How does a protein grip a surface where an exposed strand edge, a nonpolar patch and scattered charges lie side by side? It has to pair with backbone and cover hydrophobic side chains without leaving polar groups buried and unpartnered. Here a nanobody faces that problem on a bacterial RNA-binding protein, or possibly one domain of it.

Target: MENKVTFKINGEHIELLALLKALGIAQTGGHAKMIVDSEEVTRNGITEHRRRAKCIKGDLICVGDQKIQLK

Starting nanobody: QVQLQESGGGLVQAGGSLRLTCALSERTYRTYGVGWFRQPPGKEREFVASLDERFREIHYTDSVKGRFTISRDNAENTLYLQMNSLKTEDTAVYYCAALAVSPYTGRPLRTYWGQGTQVTVSS

Co-folded model of the target and the binder:
Amino acid sequence: MENKVTFKINGEHIELLALLKALGIAQTGGHAKMIVDSEEVTRNGITEHRRRAKCIKGDLICVGDQKIQLK
Amino acid sequence: QVQLQESGGGLVQAGGSLRLTCALSERTYRTYGVGWFRQPPGKEREFVASLDERFREIHYTDSVKGRFTISRDNAENTLYLQMNSLKTEDTAVYYCAALAVSPYTGRPLRTYWGQGTQVTVSS
């Protein structure tokens, strides 16, 4: 069960930047940009390079050792 | 190494209130994100609330908005979750979590979890 959490989306999608900020992983847009540009984020197993990627229900986002299941 | 200890759980009637407390250690890491998660019986651990360490944003999952309030006392290095108007679906083990980041680069290193505190809401 280690380091996997669910996150419920309000609406059709959440932008990657907003998700990182909502979870407290990134404090600012600049911090989120650094995390994404450093290839620290995967979406469904594939490195996500876009801060504004529209993440949807069912996506699995991984940042560091944290797995985030969108619902 | 960050160490977290939750307290304040218990049995409460629906409509009641509880305040959860999470004591964070004075270890070497600078945490950037702190938050509360919960694991209802038979379900995955789910996000409840987070507090941006630089106090720019607070986020709540929709089911707790208006009922739960996250706060932090930096002088006591303590995170709180005030839970009002509790419902039976709030029954869960509640965990606090801290994201450690590199003090040199700001990159995420790992998430630290508390041991959890049981909250049971009876009808």
């Amino acid at each position: 069960m280690e380091n996997k959490v669910t996150f419920k989306i309000n609406g059709e999608h959440i932008e990657l930047l907003a998700l990182l900020k909502a979870l407290g992983i990134a404090q600012t847009g600049g911090h989120a940009k650094m995390i994404v540009d450093s290839e620290e984020v995967t979406r469904n197993g594939i490195t996500e390079h876009r801060r504004r990627a529209k993440c949807i229900k069912g996506d699995l986002i991984c940042v560091g050792d944290q797995k985030i299941q969108l619902k | 190494q960050v160490q977290l200890q939750e307290s304040g759980g218990g049995l409460v009637q629906a409509g009641g209130s509880l305040r959860l407390t999470c004591a964070l250690s004075e270890r070497t890491y600078r945490t950037y994100g702190v938050g509360w998660f919960r694991q209802p019986p038979g379900k995955e651990r789910e996000f409840v609330a987070s507090l941006d360490e630089r106090f720019r944003e607070i986020h709540y999952t929709d089911s707790v908005k208006g009922r739960f309030t996250i706060s932090r006392d930096n002088a006591e290095n303590t995170l709180y979750l005030q839970m009002n108007s509790l419902k039976t679906e709030d029954t869960a083990v509640y965990y606090c979590a801290a994201l450690a980041v590199s003090p040199y680069t700001g990159r995420p290193l790992r998430t630290y979890w508390g041991q959890g505190t049981q909250v049971t809401v009876s009808s």

Nothing here is measured in a laboratory: the structures are predicted, and each effect is judged by calculation. Numbering is sequential along each chain and follows no antibody scheme.

Initially, nanobody framework residues R45 and F47 pair with the backbone of target T6, while the CDR loops reach the surrounding surface. Each mutant is compared with the template, the best nanobody so far.

What happens when H59F puts a nonpolar ring in CDR2?

Result: The mutation is disfavored by the calculation. H59 rests against target F7 and A22, whereas the mutant cannot be placed reliably. Phenylalanine is also aromatic, so histidine's polarity or smaller size may matter.

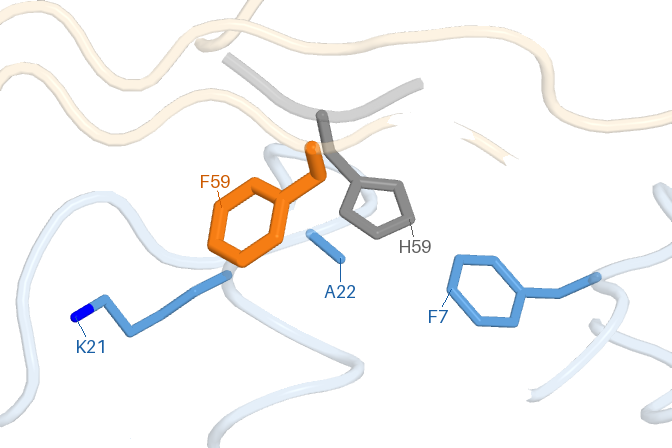
H59F beside target F7, K21 and A22, with the old side chain gray, the new one orange and target residues blue. These views use one predicted model apiece and draw its polar contacts as dashes; the text follows the consensus of the predictions, so the two can differ.

How does D52N+G106I+R107N, spanning CDR2 and CDR3, fare?

Result: It is predicted to be harmful. D52 and R107 only graze the target, but the G106 backbone hydrogen-bonds to target H31. Branched isoleucine may distort that loop, although the new arrangement is uncertain and no mutation is isolated.

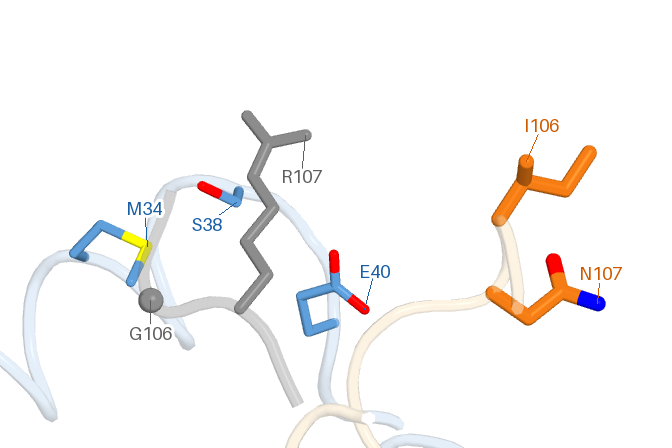
G106I and R107N laid onto the template's pose, near target M34, S38 and E40.

What about enlarging residues in CDR1 and CDR3 with G33S+L109Y?

Result: The pair is expected to hurt. G33 makes a backbone hydrogen bond with target G24, and L109 brushes target D65. Serine might crowd that close backbone approach, but there is no dependable model of the mutant complex.

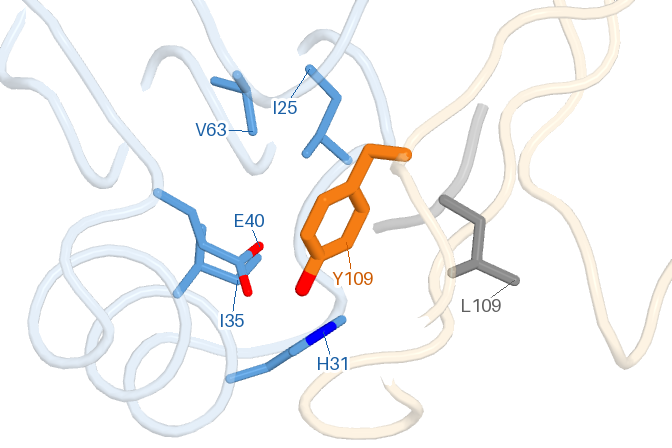
L109Y with target I25, H31, I35, E40 and V63.

What does a larger CDR3 side chain, L99W, do?

Result: It is predicted to boost binding greatly. Leucine lies against target I25; tryptophan keeps that contact and also reaches target G24 and Q66. Its broad indole ring probably covers surface that leucine leaves open. This mutant becomes the template.

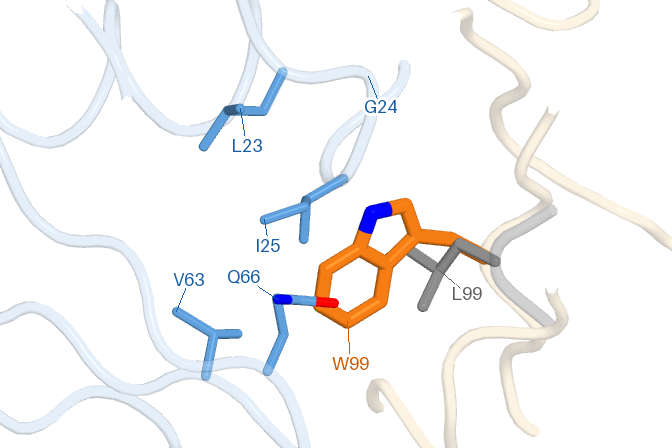
L99W among target L23, G24, I25, V63 and Q66.

How does CDR3 respond to the added charge and bulk of P108R+L109Y+T111K?

Result: The modelled interface deteriorates sharply. P108 nestles against target I35, E40 and V63, and T111 hydrogen-bonds to target D65 and Q66. Despite the nearby acids, long cationic side chains may be poor substitutes for this compact fit. Their own contacts are unresolved.

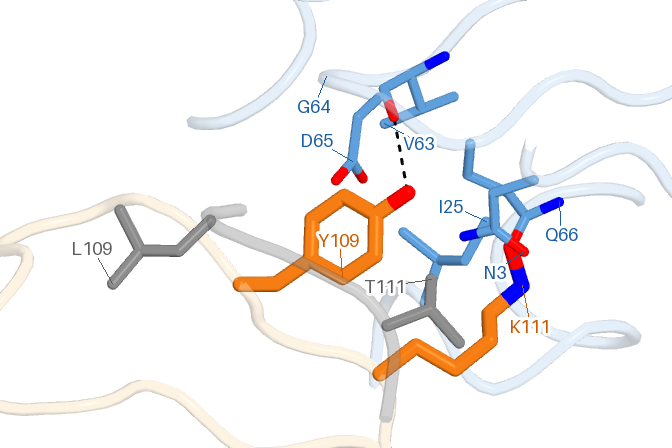
T111K and L109Y near target N3, V63, D65 and Q66.

And S50D+H59G, both in CDR2?

Result: The calculation strongly disfavors it and finds no convincing placement. S50 hydrogen-bonds to the backbone of target A22 and touches target L23. Aspartate could bury a charge there, while glycine removes the ring that meets target F7 and A22. Either could be responsible.

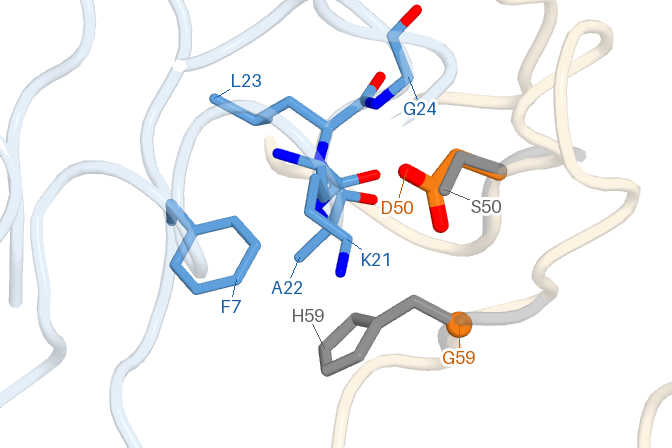
S50D and H59G laid onto the template's pose, near target F7, A22 and L23.

What follows from S50P+W99L+R110D, across CDR2 and CDR3?

Result: Predicted binding diminishes greatly. P50 loses the bond to target A22, L99 retains only target I25, and D110 brings negative charge close to target D65. All three plausibly cost something, and new contacts from nanobody F55, H59 and Y60 do not compensate.

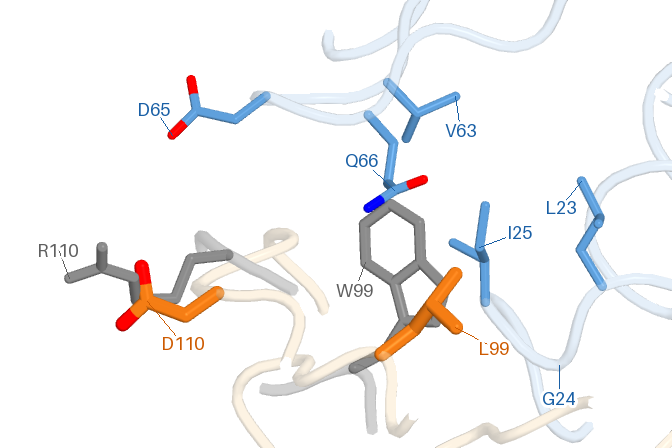
W99L and R110D with target G24, I25, D65 and Q66.

What comes of two chemically small changes, E53D+G106A?

Result: They are predicted to be harmful. In CDR2, D53 gives up only a glancing contact with target Q27. In CDR3, A106 loses the backbone bond to target H31, and P108 leaves target I35, E40 and V63. The added methyl may displace the loop, though it is not tested alone.

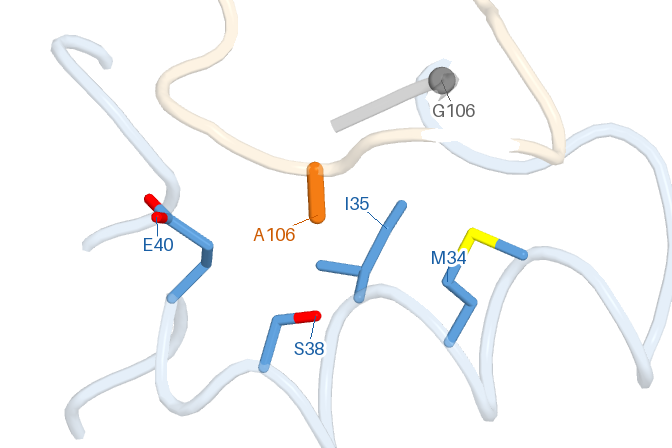
G106A near target M34, I35, S38 and E40, with the template laid onto the mutant's pose.

How does trimming CDR1 and CDR2 with T31S+Y32H+D52G turn out?

Result: The modelled interface improves. The S31 backbone gains a hydrogen bond to target Q27, while H32 loses tyrosine's backbone bond and most of its packing there, and G52 lets go of that residue. These contacts do not readily explain the gain. All three mutations enter the template.

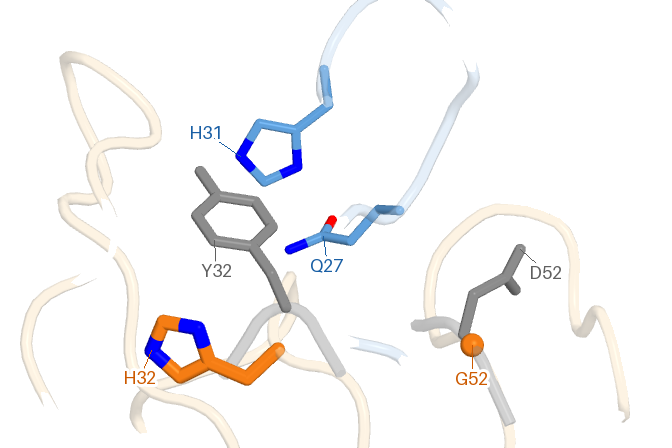
Y32H and D52G beside target Q27 and H31.

What if S31T+W99L restores two starting residues?

Result: This is expected to hurt badly. T31 loses the bond to target Q27. W99, which in this template also hydrogen-bonds to the backbone of target L23, gives way to a leucine that only skims target L23 and I25. Contacts with target K4, H31 and E40 disappear too, consistent with tryptophan anchoring the wider interface.

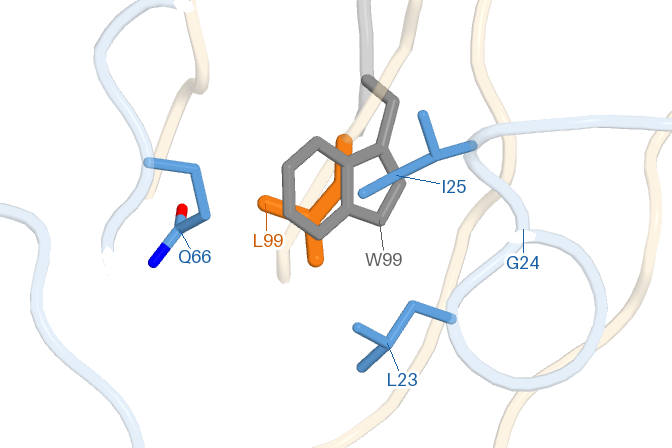
W99L with target L23, G24, I25 and Q66.

What is the effect of removing charges from CDR2 and CDR3 with E57Q+R110P?

Result: It is strongly disfavored by the calculation, with no trustworthy pose. E57 lightly touches target K21 and Q27, and R110 target D65, which explains little. Possibly the attraction to target K21, a salt bridge at the start, still matters, or proline strains CDR3.

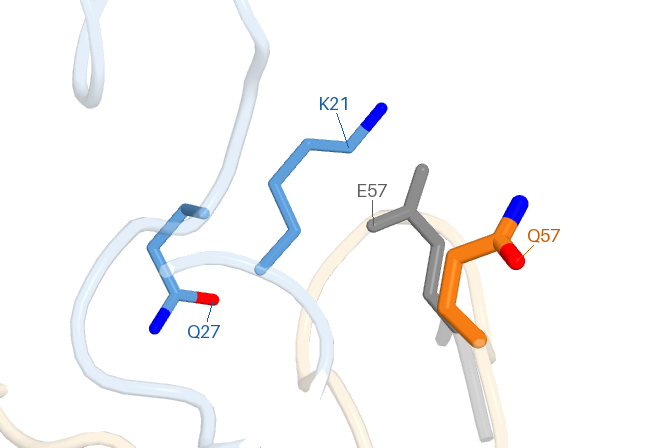
E57Q near target K21 and Q27.

What about exchanging one CDR3 cation for another, R107K?

Result: The swap is predicted to be harmless, with no clear gain. Lysine, like arginine, lies against target E40 and forms a salt bridge with it, so either seems adequate. The template keeps R107.

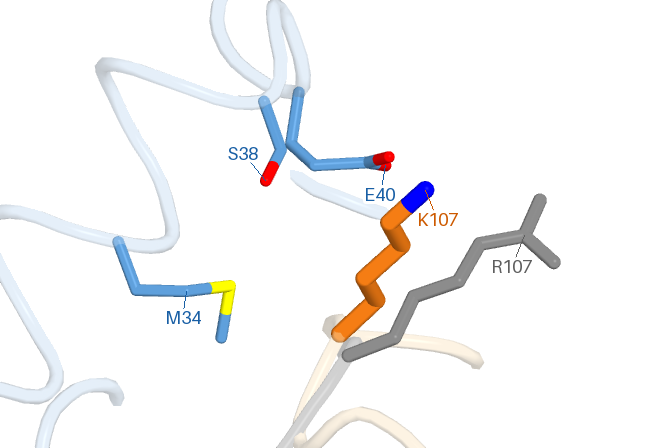
R107K beside target M34, S38 and E40.

What happens when S50L+T111P replaces two hydroxyl-bearing residues?

Result: A large loss of binding is predicted. Leucine cannot reproduce serine's hydrogen bond to target A22, and proline lacks the hydroxyl and backbone NH that threonine can offer target D65 and Q66. Both losses are plausible causes, but the mutant's position on the target is uncertain.

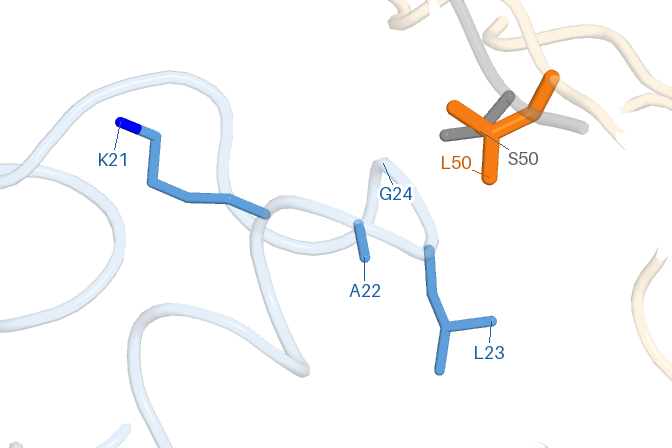
S50L with target K21, A22, L23 and G24.

How does a branched aliphatic residue, H59I, behave in CDR2?

Result: The modelled interface deteriorates markedly. Isoleucine keeps target A22 but loses target F7. Elsewhere, nanobody D62 leaves target N10 and nanobody R45 picks up target M1. Together with H59F, this suggests that hydrophobicity alone cannot replace histidine.

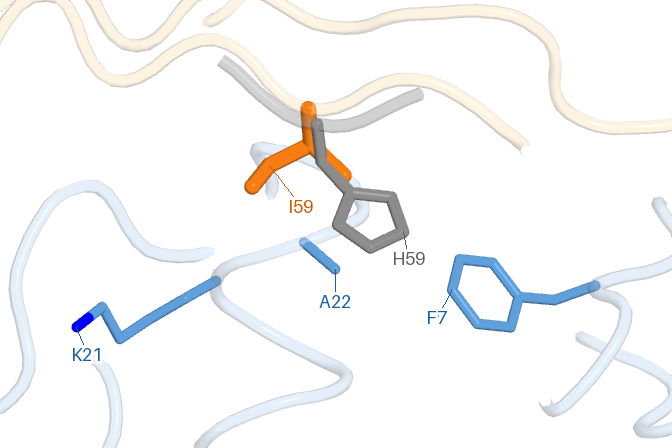
H59I beside target F7, K21 and A22.

Where does S50T+P108W+L109V lead?

Result: It is predicted to be very harmful. T50 keeps the bond to target A22, and V109 makes no lasting contact. W108 trades target I35 and E40 for target I25, G64, D65 and Q66, while G106 loses its bond to target H31. The bulky ring may make its contacts at the expense of the loop's fit.

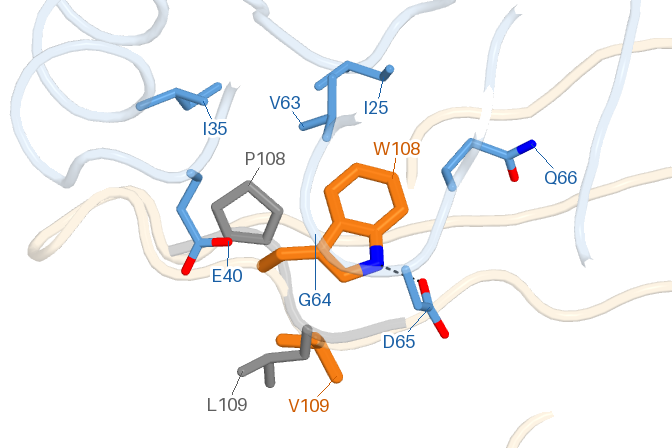
P108W and L109V near target I25, I35, E40, V63 and D65.

And T28N+F55M, in CDR1 and CDR2?

Result: The pair is favored by the calculation. Nanobody position 28 has no stable contact before or after, and M55 leans on the target's own T28, just as phenylalanine does. The contacts leave the gain unexplained. Both mutations are kept.

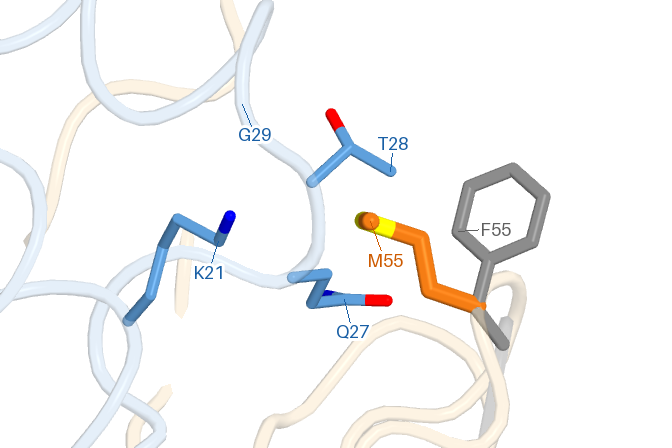
F55M with target K21, Q27, T28 and G29.

The best design overall is T28N+T31S+Y32H+D52G+F55M+L99W, whose interface is confidently modelled and predicted to be far better than the starting one.

Final nanobody: QVQLQESGGGLVQAGGSLRLTCALSERNYRSHGVGWFRQPPGKEREFVASLGERMREIHYTDSVKGRFTISRDNAENTLYLQMNSLKTEDTAVYYCAAWAVSPYTGRPLRTYWGQGTQVTVSS

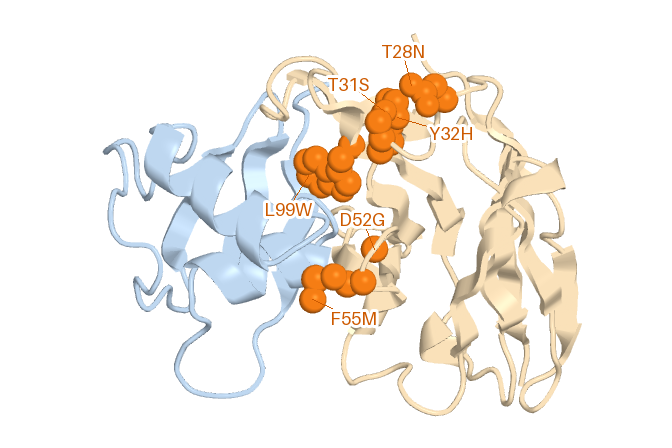
The whole final complex, with the target pale blue, the nanobody pale orange and side chains that differ from the start as orange spheres.

So what does this target want? Most clearly, the predictions favor tryptophan at nanobody position 99, spread over target G24, I25 and Q66, and histidine at 59, beside target A22. The favored design also keeps the framework's backbone pairing with target T6 and aromatic F37, F47 and W113 over target V5, F7 and L23, although these are never varied. Arginine or lysine at 107 serves target E40.

Less certainly, since the mutations come in groups, the predictions favor small hydrogen-bonding S50 and T111, compact G106 and P108, smaller residues at 31, 32 and 52, and N28 with M55. They advise against nonpolar replacements at 59, bulk or charge at 50 and 108, any side chain at 106, and an acid facing target D65.